Designing an antibody Fv against an Actinacidiphila SH3 domain-containing protein

The chemical problem at this site is how to grip a surface made largely of small, polar residues. The target, an SH3 domain-containing protein from Actinacidiphila, presents loops rich in serine, threonine and asparagine beside strands bearing a few hydrophobic and charged side chains. A binder has to cover the nonpolar patches while replacing the hydrogen bonds that polar groups otherwise make with water.

Target sequence: MRLAATAATLGAAALIAGLGTVSAQAATTSVVTPNACENFTHPNNSSATYLTNTGTKNMYSGAESSCGVTGYLNPGNIFDAYCWHGNAAGQEWIYGLNSSTGKAGWVYAPSIVKVSGTLNPCNG

Starting Fv: VH: EVQLQQSGAEIVRSGASVKLSCAASGFTITTYQMHWVKQRPEQGLEWIGWILPFNGFTAYAPKFQGKATMTADTSSNTAYLQLSRLTSEDTAVYFCNGVGLSRNRRGKTYWGQGTTLTVSS VL: DVLMTQTPLSLPVSLGDQASISCRSSQSLLNDVGDNALEWYLQKPGQSPKLLIYKASNRFSGVPDRFSGSGSGTDFTLKISRVEAEDLGVYYCFQRFGQPHTFGGGTKLEIK

Computed backbone of the complex, before any changes:
Amino acid sequence: MRLAATAATLGAAALIAGLGTVSAQAATTSVVTPNACENFTHPNNSSATYLTNTGTKNMYSGAESSCGVTGYLNPGNIFDAYCWHGNAAGQEWIYGLNSSTGKAGWVYAPSIVKVSGTLNPCNG
Amino acid sequence: EVQLQQSGAEIVRSGASVKLSCAASGFTITTYQMHWVKQRPEQGLEWIGWILPFNGFTAYAPKFQGKATMTADTSSNTAYLQLSRLTSEDTAVYFCNGVGLSRNRRGKTYWGQGTTLTVSS
Amino acid sequence: DVLMTQTPLSLPVSLGDQASISCRSSQSLLNDVGDNALEWYLQKPGQSPKLLIYKASNRFSGVPDRFSGSGSGTDFTLKISRVEAEDLGVYYCFQRFGQPHTFGGGTKLEIK
């Protein structure tokens, strides 16, 4: 990064930037912390089917846990996976359909187990 | 060739238990959801529940909780339905039904031939 | 529970007639991606149920094209364009949208 913009015509910007000189680097450090739900295009390009590994898992409106919950994947629900996405935080998420309830959404990939089929990336 | 072979007809006294079997050939039951369906004489079909042999999870229709117990043995590739405290209302044909977990097999469902259970007093 | 109501309960026909069977659910069976979790089965005397239609309108492998399914949401129809003797038996609709899964009460297709 870059994070900042600088909006902060705030003195803050002046305070660091790296400002310096930095050091610069700059480096600093503009780390963008996602504040909004990350969503991504999610074509149905895969054949994979998943089950939960334990307990009920949330389904989300975007590929991160700060997103709103759109549904649940209960034990025994069958999740038809459309594609996977690696979000800005480096986490792998899978979009798909809970074919048992009819709800669609993003599920955190480590919380589910593939039973069959192939899973392709959402951009591919 | 894919087949579900159910155990033979049973006549069992009221108050007893029975265990019905559904043996699969041509596929491995861990890639299927195994359902059980009841049909009383001259009556319609009634869903009992399913078992996922992959992880042992089950779900039962409310009227069968406490009455029916579904299990699976992956080493013999067989699903089971146990019925307890039998009454005349349990006299029925019981079907097993396999539904593939993969998306391309889900349109491919298989039915056993049915097992007739008669509960005598 | 999702209640499935079939009409008629009995449908007498002559061979070669068109037949139409209705199934209504107490709640929508349509999922977020536009599929209806509704199946049609035929059970002939002494046999297990045989899948005819899945997702409301898709014919199962090997099912003749005289069978067609239609409808969405809460109202579904199975049509047989020209009834043959092998089509006689009891037809059931079945929903897989909600648990417990439920069958309709059945429609007996029989000769007049």

Binder residues are marked VH or VL and numbered sequentially along each chain, without an antibody numbering scheme; unmarked residues belong to the target. None of these binders has been made or tested, and all structures and outcomes are predictions.

Trial 1. The mutations are VH L52I and VL N31L, and the predicted verdict is strongly destabilizing for binding. In the starting design, VH Leu52 in CDR-H2 rests against Leu51 and Gly76, while VL Asn31 in CDR-L1 lies against Gly102. One mutation moves a branch nearer the backbone, and the other replaces an amide with a hydrocarbon. The variant cannot be placed reliably on the target, so contacts cannot explain the loss. The starting design remains the current lead.

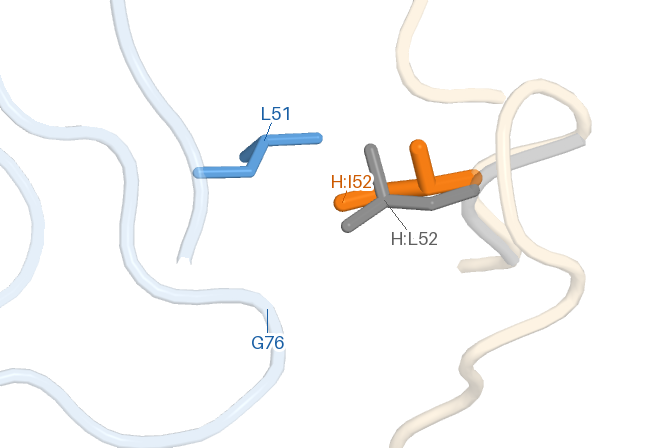
VH L52I laid onto the earlier design's pose near Leu51 and Gly76, with the old side chain gray, the new one orange and target residues blue. Here and below, any dashes link polar atoms that lie close in one sampled model; the text goes by what most predictions agree on, which may be fewer bonds.

Trial 2. Under VH L52G and VL N31R, predicted affinity moves sharply downward. Glycine removes the side chain that meets Leu51 and Gly76, and arginine puts a long, charged group at the position facing Gly102. Again no trustworthy binding geometry emerges, and either mutation could be responsible. Neither is kept.

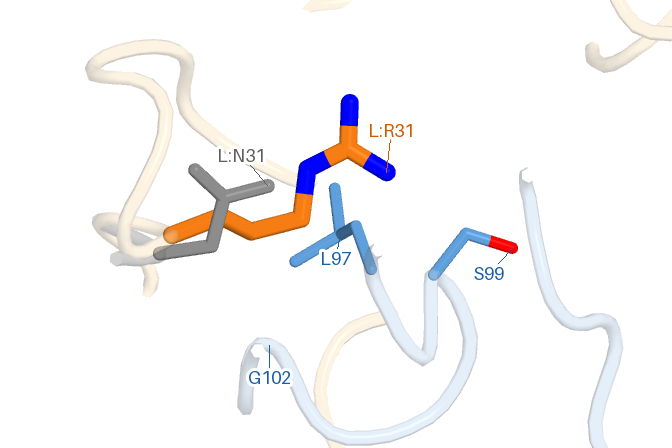
VL N31R with target Leu97, Ser99 and Gly102.

Trial 3. Modeled engagement of the target by the VH Q33L, VL D32E variant wanes greatly. VH Gln33 in CDR-H1 only grazes Gly76 and Ile78 beforehand, whereas VL Asp32 hydrogen bonds to the backbones of Gly102 and Ala104 and leans on Lys103. Glutamate's extra methylene might disturb that arrangement, or the VH amide might be missed, but the variant's placement is too uncertain to tell. The current lead stands.

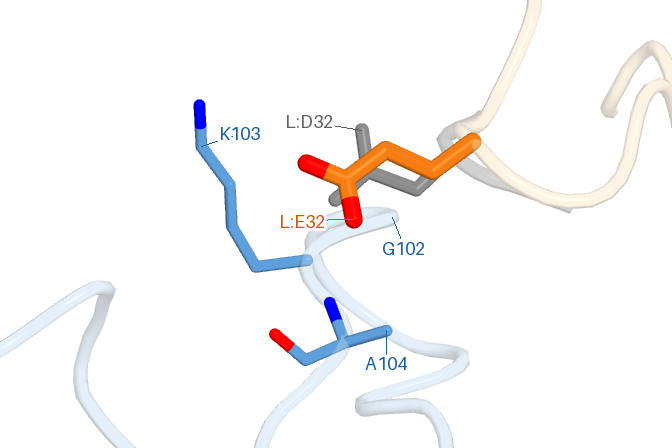
VL D32E laid onto the earlier design's pose, with target Gly102, Lys103 and Ala104.

Trial 4. What is modeled here is VH F57M with VL D32Y, and the pair appears to leave binding about the same. VH Phe57 in CDR-H2 sits against Pro75; methionine merely brushes Thr52 and Asn53. VL Tyr32 contacts Gly102 and Lys103, but its backbone hydrogen bond shifts from Gly102 to Thr101, and the bond to Ala104 disappears. VL Val33 also leaves Leu97. Gains elsewhere, including a salt bridge from VH Arg103 to Asp80, may compensate. The pair is not carried forward.

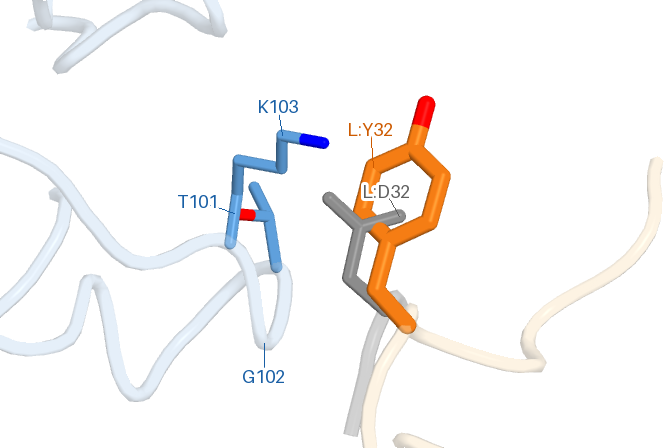
VL D32Y, with the old binder laid onto the new pose, beside target Thr101, Gly102 and Lys103.

Trial 5. Following VL F97N, the Fv is predicted to bind much more strongly. This CDR-L3 position only skims Ser100, Thr101 and Gly102 with either side chain. The new contacts arise elsewhere: VH Gln33 meets Ile78, VH Asn55 hydrogen bonds to Asn53, and VL Asp32 settles against Ala104. A small amide may suit this polar target loop better than a bulky ring and let neighboring binder loops seat more closely, although the local contacts do not establish this. The variant becomes the current lead.

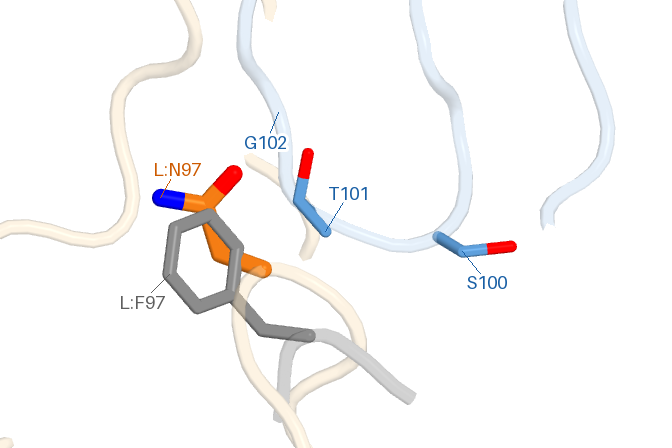
VL F97N with target Ser100, Thr101 and Gly102.

Trial 6. For VH L101T with VL N31S, the computed effect is highly unfavorable for binding. VH Leu101 in CDR-H3 spans Ile78 and Val115 while its backbone bonds to Thr49. Threonine keeps that bond and the Val115 contact but loses Ile78, as does VH Gln33. VL Asn31, which now touches both Leu97 and Gly102, retains only Gly102 as serine. Both shorter side chains plausibly leave hydrophobic surface uncovered, and both are discarded.

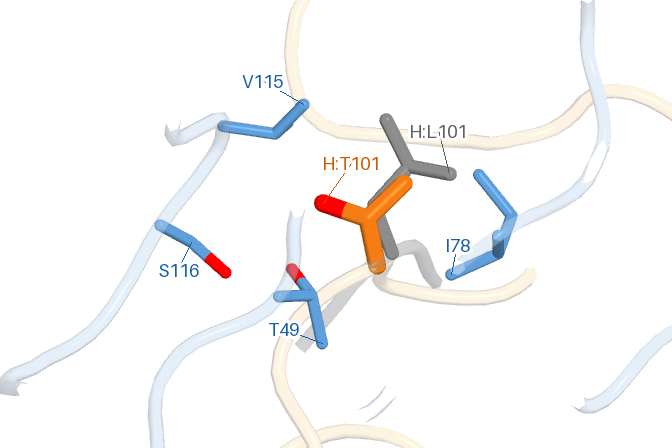
VH L101T with target Thr49, Ile78, Val115 and Ser116.

Trial 7. The mutation is VH R103H, and the predicted verdict is roughly neutral for binding. This CDR-H3 arginine hydrogen bonds to Asn44 and the backbones of Ser46 and Ala81. Histidine keeps the Ala81 bond and exchanges the others for bonds to the backbones of Ser47 and Ala48. The pocket seems to accept more than one arrangement of polar partners. The current lead keeps arginine.

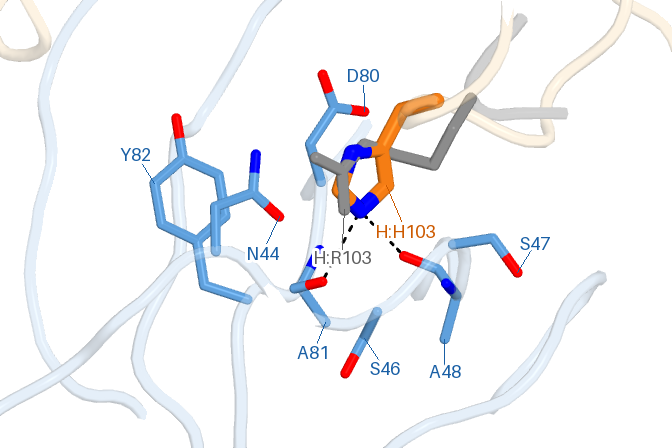
VH R103H with target Asn44, Ser46, Ser47, Ala48, Asp80, Ala81 and Tyr82.

Trial 8. Under VH N55I, expected affinity hardly moves. This CDR-H2 position trades a hydrogen bond to Asn53 for packing against Leu51 and Asn53, while VH Gln33 loses its contact with Ile78. The added nonpolar contact may roughly repay those losses. The mutation is not adopted.

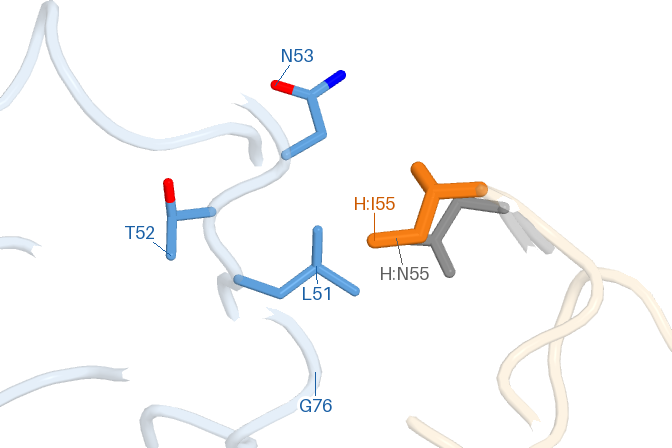
VH N55I with target Leu51, Thr52, Asn53 and Gly76.

Trial 9. Predicted engagement by the VH F57W, VH R105V variant falls steeply. In the current lead, VH Arg105 in CDR-H3 forms a salt bridge with Asp80 and a hydrogen bond to Ser99; valine makes no lasting contact. Tryptophan keeps phenylalanine's contacts with Asn53 and Pro75 but exchanges Gly76 for Thr52, and VH Leu52 also loses Gly76. The missing charge pair is a likely cause, though the larger ring may contribute. Neither mutation is retained.

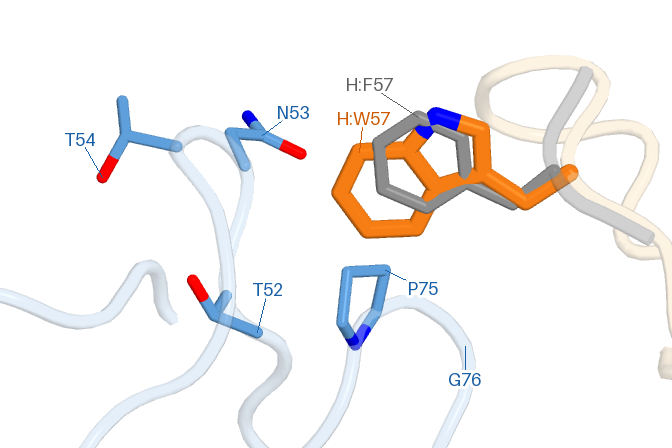
VH F57W with target Thr52, Asn53, Thr54, Pro75 and Gly76.

Trial 10. The case modeled is VH N55F, and it appears to leave binding essentially unaffected. Like isoleucine, phenylalanine gives up the Asn53 hydrogen bond to lie against Leu51 and Asn53. Neighboring VH Phe54 loses Leu51, so one ring may simply take over from another. The current lead is unchanged.

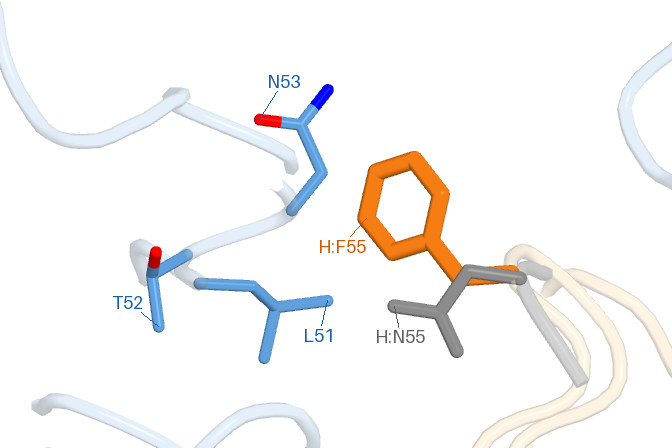
VH N55F, with the old binder laid onto the new pose, beside target Leu51, Thr52 and Asn53.

Trial 11. Following VL N31A and VL R96T, the Fv is predicted to bind far more weakly. Alanine, like serine earlier, keeps Gly102 but loses Leu97, and VL Asp32 no longer packs against Gly102. This suggests that VL Asn31 helps position CDR-L1. VL position 96 in CDR-L3 makes only glancing contact with Ser99 and Ser100 before and after, yet its contribution cannot be excluded. Both mutations are dropped.

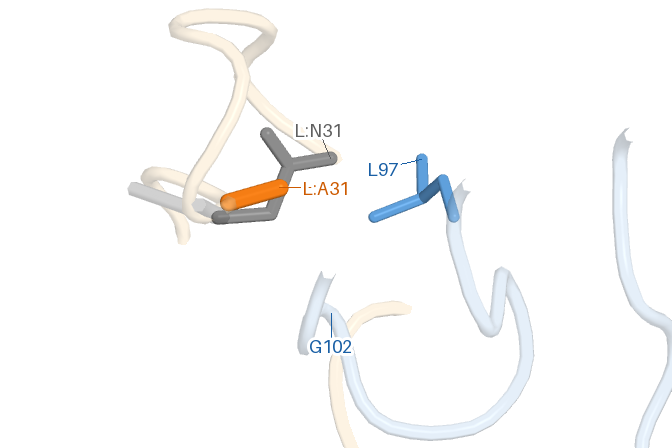
VL N31A with target Leu97 and Gly102.

Trial 12. For VH F54M with VH R103K, the computed effect is favorable for binding. In CDR-H2, VH Phe54 touches Leu51, whereas the flexible methionine reaches Val115; VH Leu52 meanwhile loosens from Gly76. Lysine preserves arginine's hydrogen bonds to Asn44, Ser46 and Ala81 and stays beside Asp80, while giving up Ala48 and Tyr82. Its compact charged tip may fit the polar pocket more easily, or methionine may suit the hydrophobic patch better. The effects are inseparable, and both mutations enter the current lead.

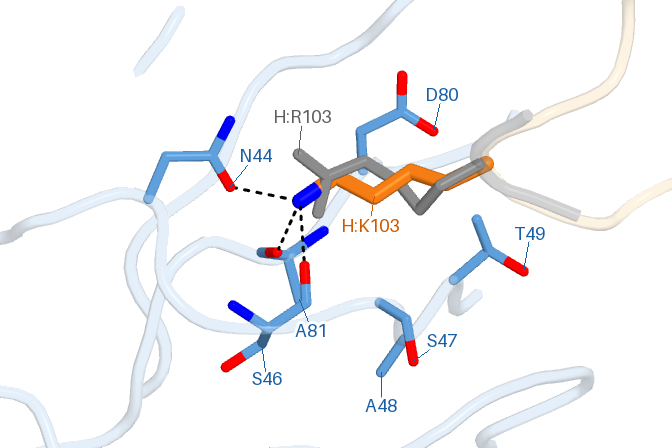
VH R103K with target Asn44, Ser46, Ser47, Ala48, Thr49, Asp80 and Ala81.

Trial 13. The mutations are VH L52V and VL R96Q, and the predicted verdict is stabilizing for binding. Both positions remain marginal contacts, the first near Leu51 and Gly76 and the second near Ser99 and Ser100. Elsewhere, VL Gly98 gains a backbone-to-backbone hydrogen bond with Ser100, VH Phe57 meets Gly76, and VH Lys103 packs against Ala81. VH contacts with Asn53 are lost, as is that of VL Asn31 with Leu97. The smaller side chains may allow a useful resettling of the loops. Both are carried forward.

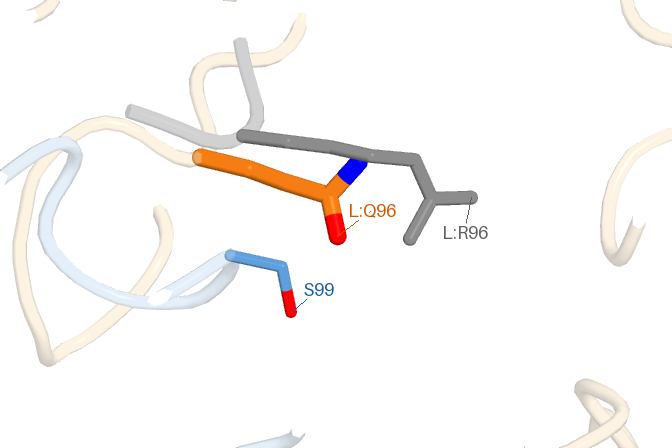
VL R96Q with target Ser99.

Trial 14. Under VH R105M and VL V33L, predicted affinity moves downward. Methionine holds none of arginine's contacts with Ile78, Asp80 and Ser99, while leucine in CDR-L1 covers Tyr82 and Leu97 as valine does. VH Arg106 takes over Ile78 and the Asp80 salt bridge, perhaps cushioning the loss, but the hydrogen bonds from VH Lys103 to Asn44 and from VL Gly98 to Ser100 disappear. Removing VH Arg105 is again the likelier cause, though it is not isolated. The current lead stays.

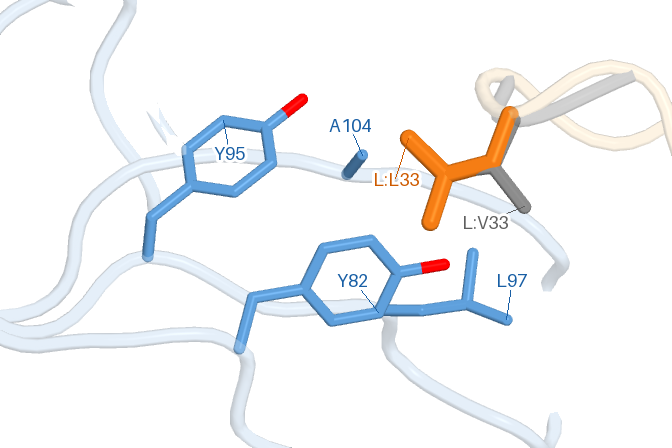
VL V33L with target Tyr82, Tyr95, Leu97 and Ala104.

Trial 15. Modeled engagement by the VH Q33N, VL Q96Y variant weakens greatly. Asparagine keeps glutamine's hydrogen bond to the Gly76 backbone, and tyrosine remains at the fringe of Ser99, Ser100 and Thr101, so direct contacts explain little. The cost may be indirect: VH Phe57 loses Gly76, and VL Gly98 and VL Gln99 lose their hold on Ser100, even as VL His101 gains a bond to its backbone. Neither mutation is kept.

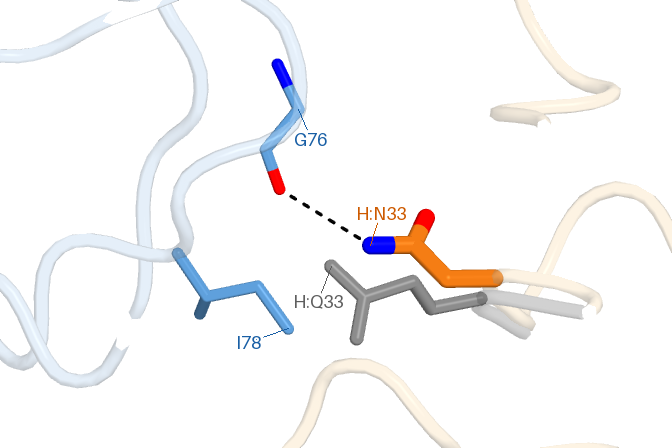
VH Q33N with target Gly76 and Ile78.

The best design overall comes from trial 13 and carries VH L52V, F54M and R103K with VL R96Q and F97N. It is predicted to bind far better than the starting Fv, with a confidently modeled interface.

Final Fv: VH: EVQLQQSGAEIVRSGASVKLSCAASGFTITTYQMHWVKQRPEQGLEWIGWIVPMNGFTAYAPKFQGKATMTADTSSNTAYLQLSRLTSEDTAVYFCNGVGLSKNRRGKTYWGQGTTLTVSS VL: DVLMTQTPLSLPVSLGDQASISCRSSQSLLNDVGDNALEWYLQKPGQSPKLLIYKASNRFSGVPDRFSGSGSGTDFTLKISRVEAEDLGVYYCFQQNGQPHTFGGGTKLEIK

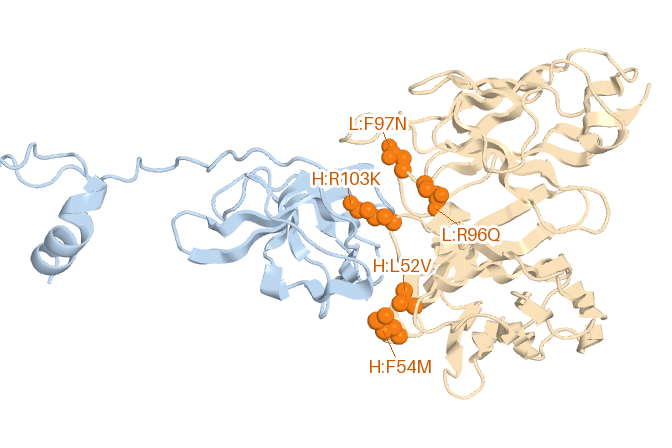
The final complex, with the target pale blue, the binder pale orange and side chains that differ from the start as orange spheres.

The predictions favor a CDR-H3 that combines hydrophobic cover with positive charge: VH Leu101 across Ile78 and Val115, VH Arg105 paired with Asp80, and a hydrogen bond donor at VH position 103, where lysine, arginine and histidine all appear workable. Alongside, aromatic VH Trp50 and VH Phe57 cover the Pro75–Gly76 loop, VH Gln33 bonds to its backbone, and VH Met54 meets Val115. VH position 55 tolerates polar or hydrophobic side chains.

In VL, they favor the amide of VL Asn31 beside Gly102, hydrogen bonds from VL Asp32 to the target backbone, and nonpolar VL Val33 against Tyr82 and Leu97. The clearest single preference is asparagine over phenylalanine at VL position 97, in the loop where VL Gly98, VL Gln99 and VL His101 hold Ser100. The predictions caution against replacing VL Asn31 or VH Arg105, shortening VH Leu101, or placing tyrosine at VL position 96, although each of these warnings rests on paired mutations.